Editing a nanobody against a chytrid COX assembly protein

The starting design is a nanobody that sits mainly through its CDR3 loop on a loop of the target, a mitochondrial COX assembly protein from Chytridiomycetes. All structures and changes in binding here are computed, not measured.

Target sequence: MSALKQPPAPAVAASSEDSTLPPYFPLKLRKCAQVADTFFACFEKESFPNGDPAVGRKAVATCAEPLAAYKACMEKFVGPRAERR

Starting nanobody: QVQLQESGGGLVQAGGSLRLSCAASGRTFRTSTTGWFRQAPGKEREFVATINEGIGSTYYTDSVKGRFTISRDNAKNTVYLQMNSLKPDDTAVYYCAALDGSNYLAIDEDLYDYWGQGTQVTVSS

A model of the two together, with the target as the first chain:
């Protein structure tokens, strides 16, 4: 596999934005501290370099449940369309 | 403990640029998050930009995206806020703040442990 140094280019070929880190990552709001800490702990563990160039994408998949909880809390206050003013 | 000192404020015409510096010192200052906040006369202090030193992640409030850039010079233990295309609405006292030993970004003032004294930025029309 001669392309190990190149990042995968999935965003052009596929709309995989729901499987990517949000643009505000690793932002932690006090109001979301518990869900943020849970996700950050999972992601830090699962994204530790192990020679696999896809380790980051796999970490997002493995940590999908805490990532969803993190996003659900954070997007009330930040992100493209924050609900609060 | 951590000591923060802002510099680089001043008077500038609208459309101009300024670069603020936040120099940090302290025995325990390692990987940290630095934030910039500002307070305009008669208003509450508001978040501007934040950076995590270790991974270089950044986050900006919407009103400064594309105009302000936060960055860090690891050799000088100094965080910069490059402010371009300045508007009169950017007039404020700018404060830097820091989290010691953190791996995340923060916009809540309550999460920041250390604060500088502030530097005035005045943008004339």
């Amino acid at each position: 596999m001669s392309a190990l140094k190149q990042p995968p280019a999935p965003a052009v070929a596929a709309s995989s934005e729901d499987s990517t880190l949000p643009p505000y990552f690793p932002l932690k709001l006090r109001k979301c501290a518990q869900v943020a800490d849970t996700f950050f702990a999972c992601f830090e563990k699962e994204s530790f370099p192990n020679g696999d160039p896809a380790v980051g994408r796999k970490a997002v998949a493995t940590c999908a449940e805490p990532l969803a909880a993190y996003k659900a809390c954070m997007e009330k206050f930040v992100g493209p369309r924050a609900e609060r003013r | 403990q951590v000591q923060l000192q802002e510099s680089g404020g001043g008077l500038v015409q609208a459309g101009g640029s300024l670069r603020l510096s936040c120099a940090a010192s302290g025995r325990t200052f390692r990987t940290s998050t630095t934030g910039w906040f500002r307070q305009a006369p008669g208003k509450e202090r508001e978040f501007v930009a934040t950076i995590n030193e270790g991974i270089g992640s950044t986050y900006y409030t919407d009103s400064v995206k594309g105009r302000f850039t936060i960055s860090r010079d690891n050799a000088k233990n100094t965080v910069y806020l490059q402010m371009n295309s300045l508007k009169p609405d950017d007039t404020a006292v700018y404060y830097c703040a820091a989290l010691d030993g953190s791996n995340y970004l923060a916009i809540d003032e309550d999460l920041y442990d250390y604060w500088g004294q502030g530097t005035q930025v005045t943008v004339s029309s």

Numbering is sequential along each chain rather than by an antibody scheme, and residues are the binder's unless marked as the target's. CDR3 residues from Tyr104 to Leu111 follow the target from Pro26 to Arg30, while Tyr59 in CDR2 rests on target Leu27. Each variant is made from the best design so far, the incumbent.

1. Problem: Tyr59 rests on target Leu27, Ala106 grazes target Leu27 and Lys28, and Asp110 and Leu111 meet target Arg30. What would you anticipate from Tyr59Trp, Ala106Phe, Asp110Tyr and Leu111Lys? Solution: A large decline in predicted binding, with no reliable pose. Removing Asp110's salt bridge while putting a positive charge near the arginine may contribute.

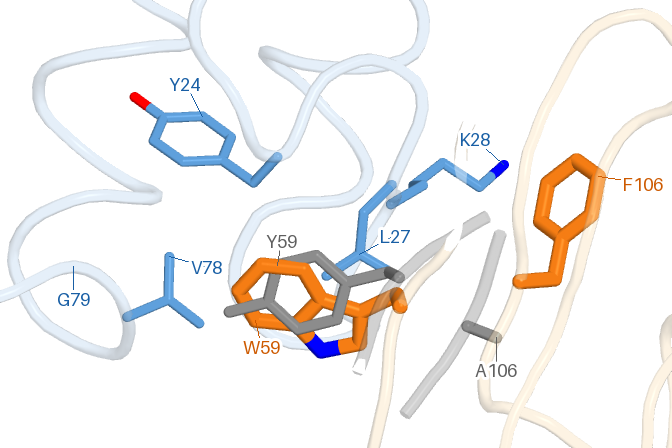
Tyr59Trp and Ala106Phe near target Tyr24, Leu27 and Lys28, with old side chains gray, new ones orange and target residues blue. Here and below, any dashes link polar atoms that lie close in one sampled model; a bond that most other predictions lack is treated as absent in the text.

2. Problem: Tyr104 touches target Pro26, Lys28 and Phe40, while Leu105, Ile107 and Leu111 cover the target's Pro26 to Arg30 stretch. Is binding predicted to be better with Tyr104Glu, Leu105Lys, Ile107Met and Leu111Trp? Solution: No, far worse, and the placement is uncertain. Two charges replace largely nonpolar contacts, a plausible cost.

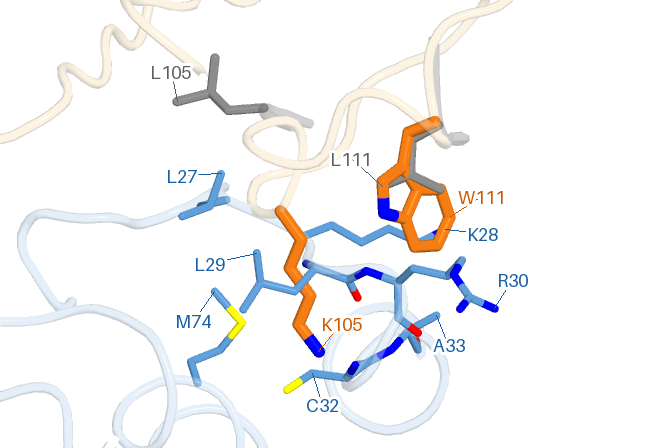
Leu105Lys and Leu111Trp overlaid on the earlier pose, near target Leu27 to Arg30.

3. Problem: Gly54 has no steady contact, Tyr59 meets target Leu27, Asn103 grazes target Pro26 and Glu44, and Asp108 hydrogen-bonds to target Arg30's backbone. Is the Gly54Ser, Tyr59Trp, Asn103Lys, Asp108Glu variant a poorer predicted binder? Solution: No, a better one, and it becomes the incumbent. Trp59 spans target Tyr24, Leu27 and Val78, and Lys103 forms a salt bridge with target Glu44. Glu108 keeps the hydrogen bond and reaches target Leu29, while Ser54 stays unengaged. A broader ring and paired charges probably help, though no edit is isolated.

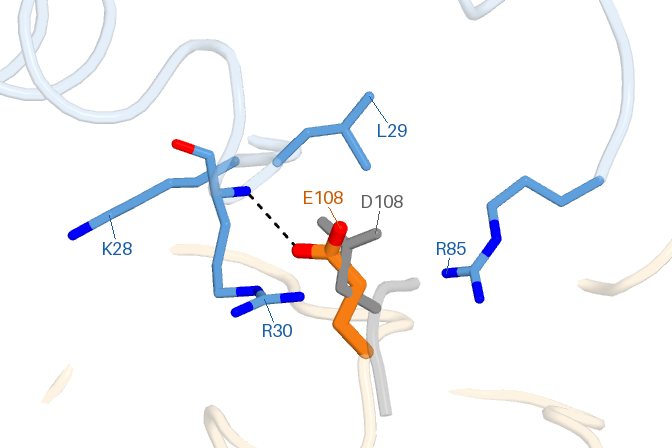
Asp108Glu beside target Lys28, Leu29 and Arg30.

4. Problem: Ile55 rests on target Pro26, Ser57 grazes target Phe25 and Pro26, Lys103 pairs with target Glu44, and Leu111 contacts target Arg30. Are Ile55Val, Ser57Val, Lys103Arg and Leu111Glu a predicted upgrade? Solution: No, a large downgrade, without a dependable pose. Arginine preserves the positive charge, and the cause is unclear.

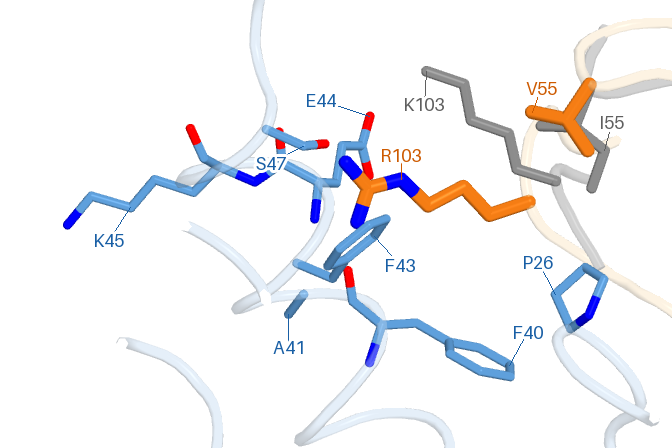
Lys103Arg and Ile55Val overlaid on the earlier pose, near target Pro26 and Glu44.

5. Problem: Ile55 and Ser57 lie by target Pro26, Trp59 covers target Tyr24, Leu27 and Val78, and Ile107 meets target Leu27 and Leu29. Do Ile55Met, Ser57Thr, Trp59Tyr and Ile107Leu improve predicted binding? Solution: No, it declines sharply and the pose becomes unreliable. These conservative edits may together disturb a close fit.

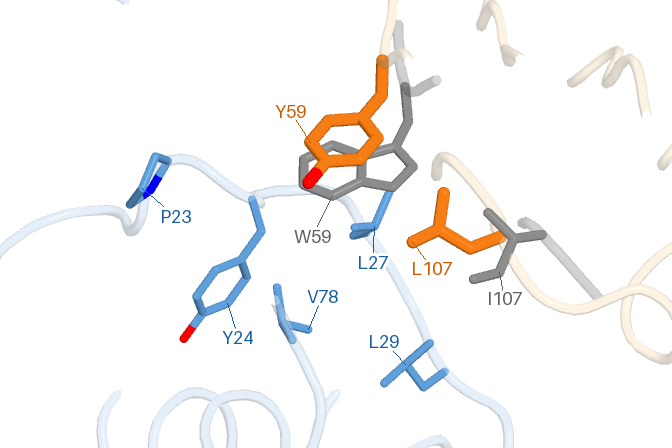
Trp59Tyr and Ile107Leu near target Tyr24, Leu27, Leu29 and Val78.

6. Problem: Tyr104 lies against target Lys28 and Phe40. What would you expect from Tyr104Asn? Solution: A decline in predicted binding. Asn104 touches both residues and Ser57 gains contact with target Pro26, but a small amide probably covers the phenyl ring and lysine chain less well.

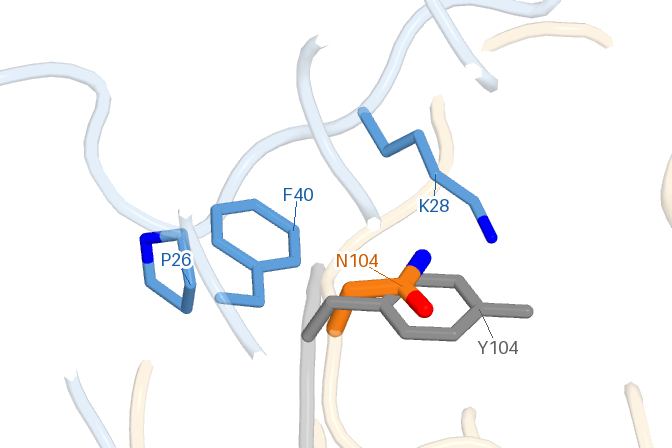
Tyr104Asn beside target Pro26, Lys28 and Phe40.

7. Problem: Ile55 and Leu105 contact target Pro26, Tyr104 meets target Lys28 and Phe40, and Leu111 meets target Arg30. Is modelled binding better with Ile55Thr, Tyr104Lys, Leu105Val and Leu111Phe? Solution: No, much worse, with no settled placement. Lys104 could repel target Lys28, although the other edits may also matter.

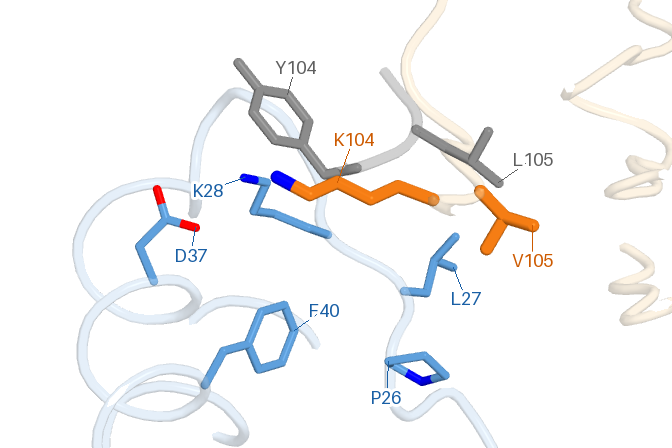
Leu105Val and Tyr104Lys near target Pro26, Leu27, Lys28 and Phe40.

8. Problem: Tyr104, Leu105 and Ile107 cover the target from Pro26 to Leu29, and Asp110 pairs with target Arg30. Is the Tyr104Arg, Leu105Phe, Ile107Pro, Asp110Ile variant a poorer predicted binder? Solution: Yes, far poorer, and no trustworthy pose emerges. Proline may bend CDR3, and isoleucine cannot form the salt bridge.

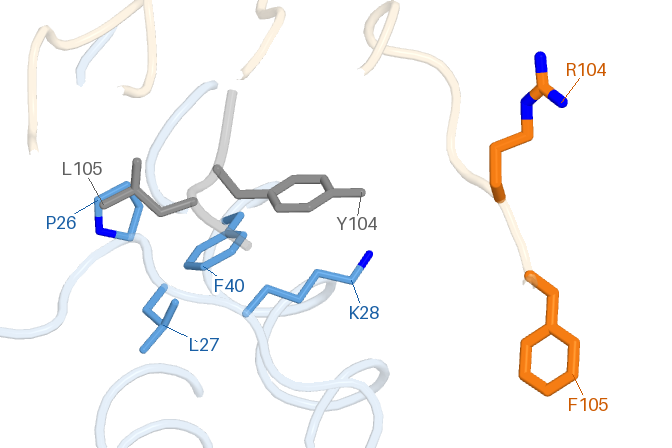
Leu105Phe and Tyr104Arg overlaid on the earlier pose, near target Pro26, Lys28 and Phe40.

9. Problem: Leu105 nestles against target Pro26 and Leu27, with backbone hydrogen bonds to target Pro26 and Lys28. Is Leu105Tyr a predicted upgrade? Solution: No, a large downgrade, leaving the pose uncertain. The ring may be too bulky to let the backbones pair.

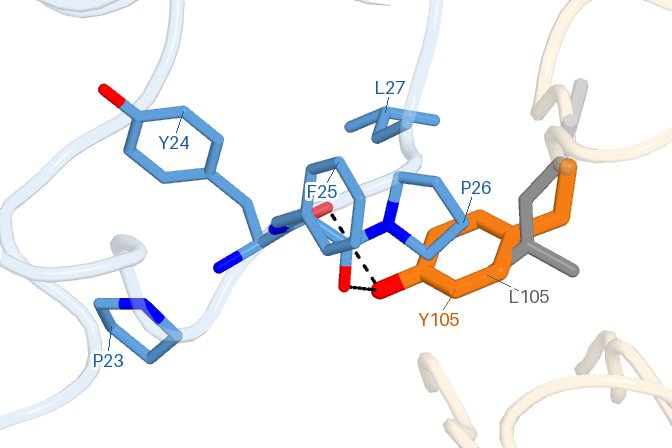
Leu105Tyr beside target Pro23 to Leu27.

10. Problem: Ile55, in CDR2, rests on target Pro26. Does Ile55Ser improve predicted binding? Solution: No, it is on a par, so the incumbent stays. Ser55 makes no steady contact, suggesting that isoleucine's contact adds little.

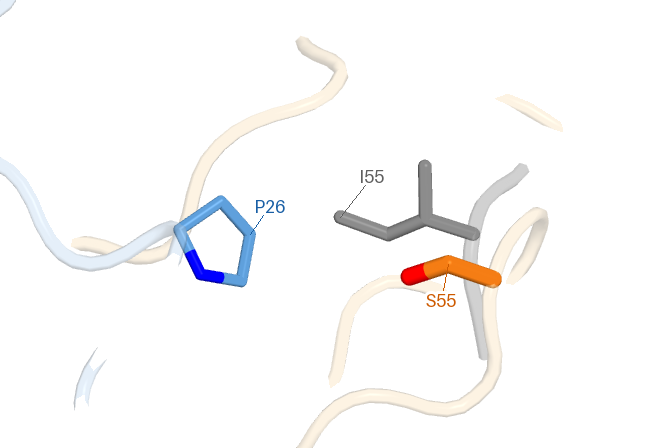
Ile55Ser near target Pro26.

11. Problem: Ile55 and Leu105 touch target Pro26, Ile107 meets target Leu27 and Leu29, and Glu108 meets target Leu29 and Arg30. What would you anticipate from Ile55Leu, Leu105Tyr, Ile107Leu and Glu108Gln? Solution: A steep decline in predicted binding, with no credible pose. Leu105Tyr does this alone and could account for it.

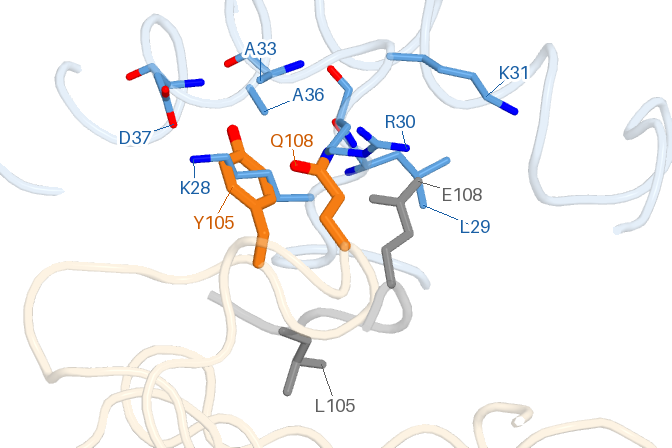
Leu105Tyr and Glu108Gln overlaid on the earlier pose, near target Lys28, Leu29 and Arg30.

12. Problem: Tyr104 contacts target Lys28 and Phe40. Is binding predicted to be better with Tyr104Leu? Solution: No, far worse, and the placement is doubtful. Being hydrophobic seems insufficient here. Since asparagine also falls short, tyrosine's flat ring or its hydroxyl may matter.

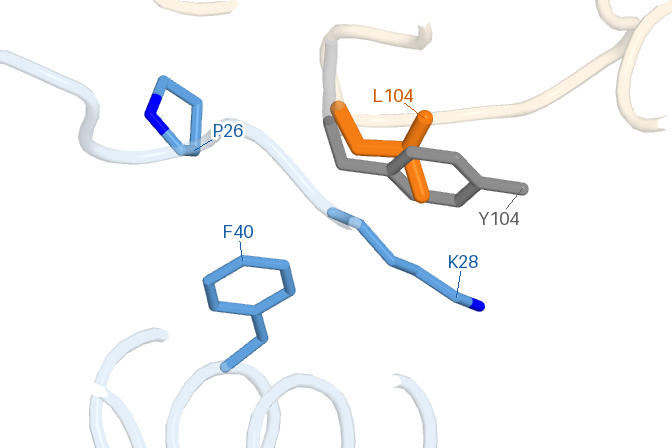
Tyr104Leu overlaid on the earlier pose, beside target Pro26, Lys28 and Phe40.

13. Problem: Leu105 sits against target Pro26 and Leu27 and pairs with the target's backbone. Is the Leu105Gln variant a poorer predicted binder? Solution: Yes, poorer. Gln105 keeps those contacts and hydrogen bonds, and Ile55 gains target Phe25. A polar amide probably suits this nonpolar patch less well than leucine.

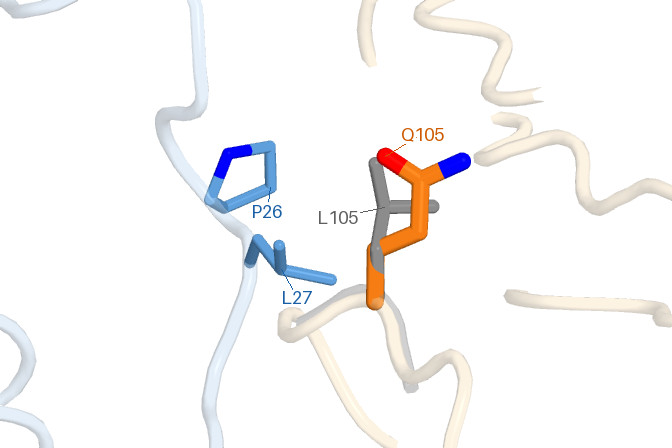
Leu105Gln beside target Pro26 and Leu27.

14. Problem: Asn52, in CDR2, has no steady target contact. Is Asn52Leu a predicted upgrade? Solution: Yes, an upgrade, and it joins the incumbent. Leu52 only brushes target Pro26, so direct contact explains little. It may favor a nonpolar interface edge or steady CDR2.

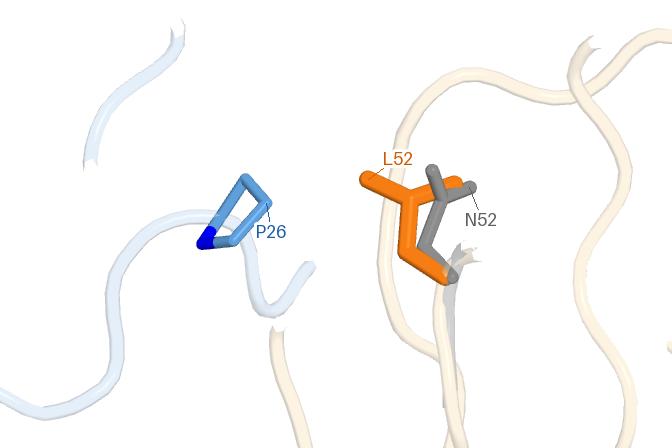
Asn52Leu near target Pro26, with the old binder overlaid on the new pose.

15. Problem: Leu52, Ile55 and Ser57 surround target Pro26, and Ala106 grazes target Leu27 and Lys28. Do Leu52Tyr, Ile55Thr, Ser57Asn and Ala106Gly improve predicted binding? Solution: No, it declines greatly and the pose shifts. Tyr52 meets target Leu27, which Ile107 loses. Asn57 skims target Pro23, and Thr55 and Gly106 have no steady contact. Tyrosine's bulk or glycine's flexibility may displace the loops.

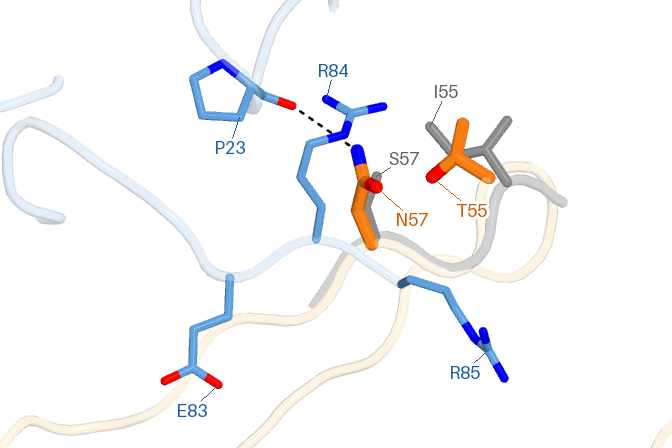
Ser57Asn and Ile55Thr near target Pro23 and Glu83 to Arg85, with the old binder overlaid on the new pose.

16. Problem: Ile55 touches target Pro26, Trp59 covers target Tyr24 and Leu27, and Leu105 and Ala106 lie along target Pro26 to Lys28. What would you expect from Ile55Gly, Trp59Tyr, Leu105Ile and Ala106Thr? Solution: A large decline in predicted binding. Tyr59 and Ile105 retain their predecessors' contacts, and Thr106 hydrogen-bonds to target Lys28's backbone. Gly55 loses contact, Ile107 leaves target Leu27, and Asp110 no longer lies snugly against target Arg30. These changes do not readily explain so large a drop.

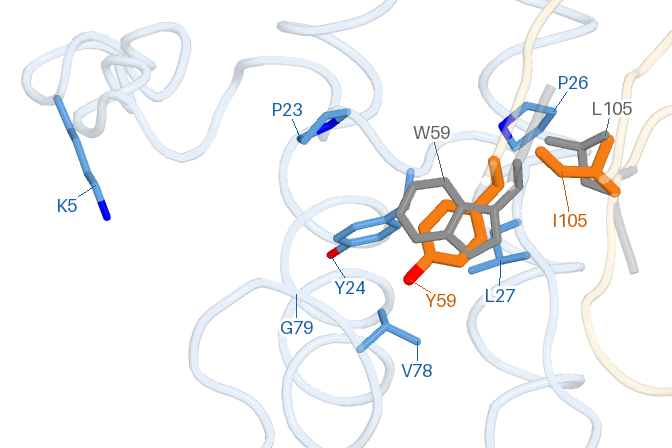
Leu105Ile and Trp59Tyr near target Tyr24, Pro26, Leu27 and Val78.

17. Problem: Leu52 lightly touches target Pro26. Is modelled binding better with Leu52Asp? Solution: No, worse. Asp52 still grazes that proline, but Ile55 loses its contact there. As leucine also beats asparagine, this site seems to prefer a nonpolar side chain.

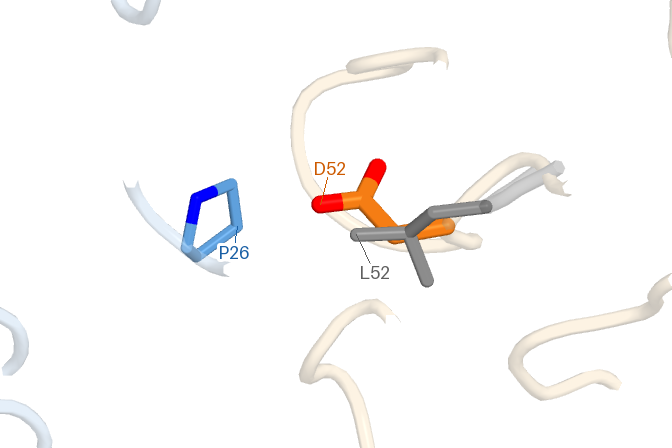
Leu52Asp near target Pro26.

18. Problem: Ala106 grazes target Leu27 and Lys28. Is the Ala106Thr variant a poorer predicted binder? Solution: No, a better one, and it becomes the incumbent. Thr106 itself still makes only light contact. Ser57 gains target Pro26, Trp59 regains target Val78, and Glu108 forms a salt bridge with target Arg30. Meanwhile Ile107 leaves target Leu27, Glu108 leaves target Leu29, and Asp110 loosens against target Arg30 but keeps its salt bridge. Threonine may subtly reposition CDR3, and the drop in variant 16 probably depends on the accompanying edits.

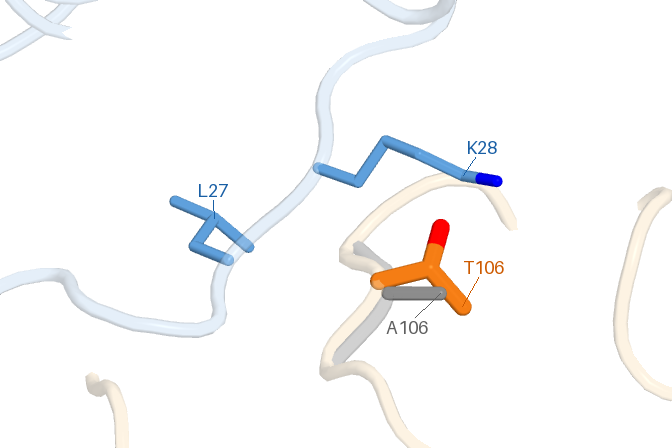
Ala106Thr beside target Leu27 and Lys28.

The best design overall is variant 18, carrying Asn52Leu, Gly54Ser, Tyr59Trp, Asn103Lys, Ala106Thr and Asp108Glu. It is predicted to bind far better than the start, with moderate confidence in its interface.

Final nanobody: QVQLQESGGGLVQAGGSLRLSCAASGRTFRTSTTGWFRQAPGKEREFVATILESIGSTWYTDSVKGRFTISRDNAKNTVYLQMNSLKPDDTAVYYCAALDGSKYLTIEEDLYDYWGQGTQVTVSS

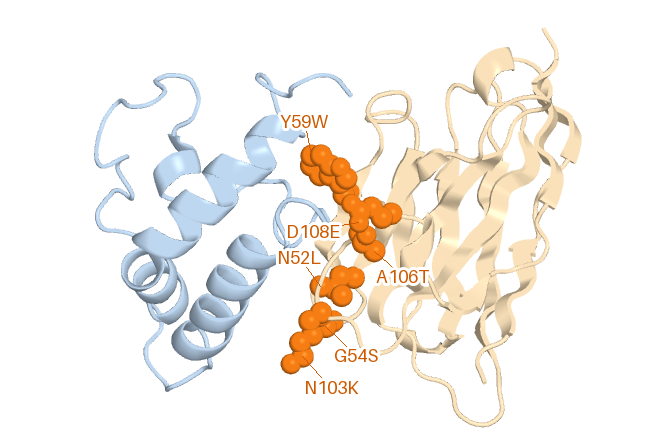
The final complex, with the target pale blue, the binder pale orange and side chains that differ from the start as orange spheres.

The predictions favor a binder that pairs its backbone with target Pro26 and Lys28 through Leu105, with Tyr104 against target Lys28 and Phe40. They favor leucine at 52 and threonine at 106, perhaps for indirect effects, while 55 tolerates serine.

The best model also has a broad aromatic at 59 over target Tyr24, Leu27 and Val78, nonpolar Ile107 on target Leu29, positive Lys103 facing target Glu44, and acidic residues at 108 and 110 around target Arg30. None of these is tested singly, so they are less certain.

The predictions disfavor asparagine or leucine at 104, tyrosine or glutamine at 105, and aspartate at 52. Replacing several central contacts at once also usually lowers predicted binding, even when the edits look conservative.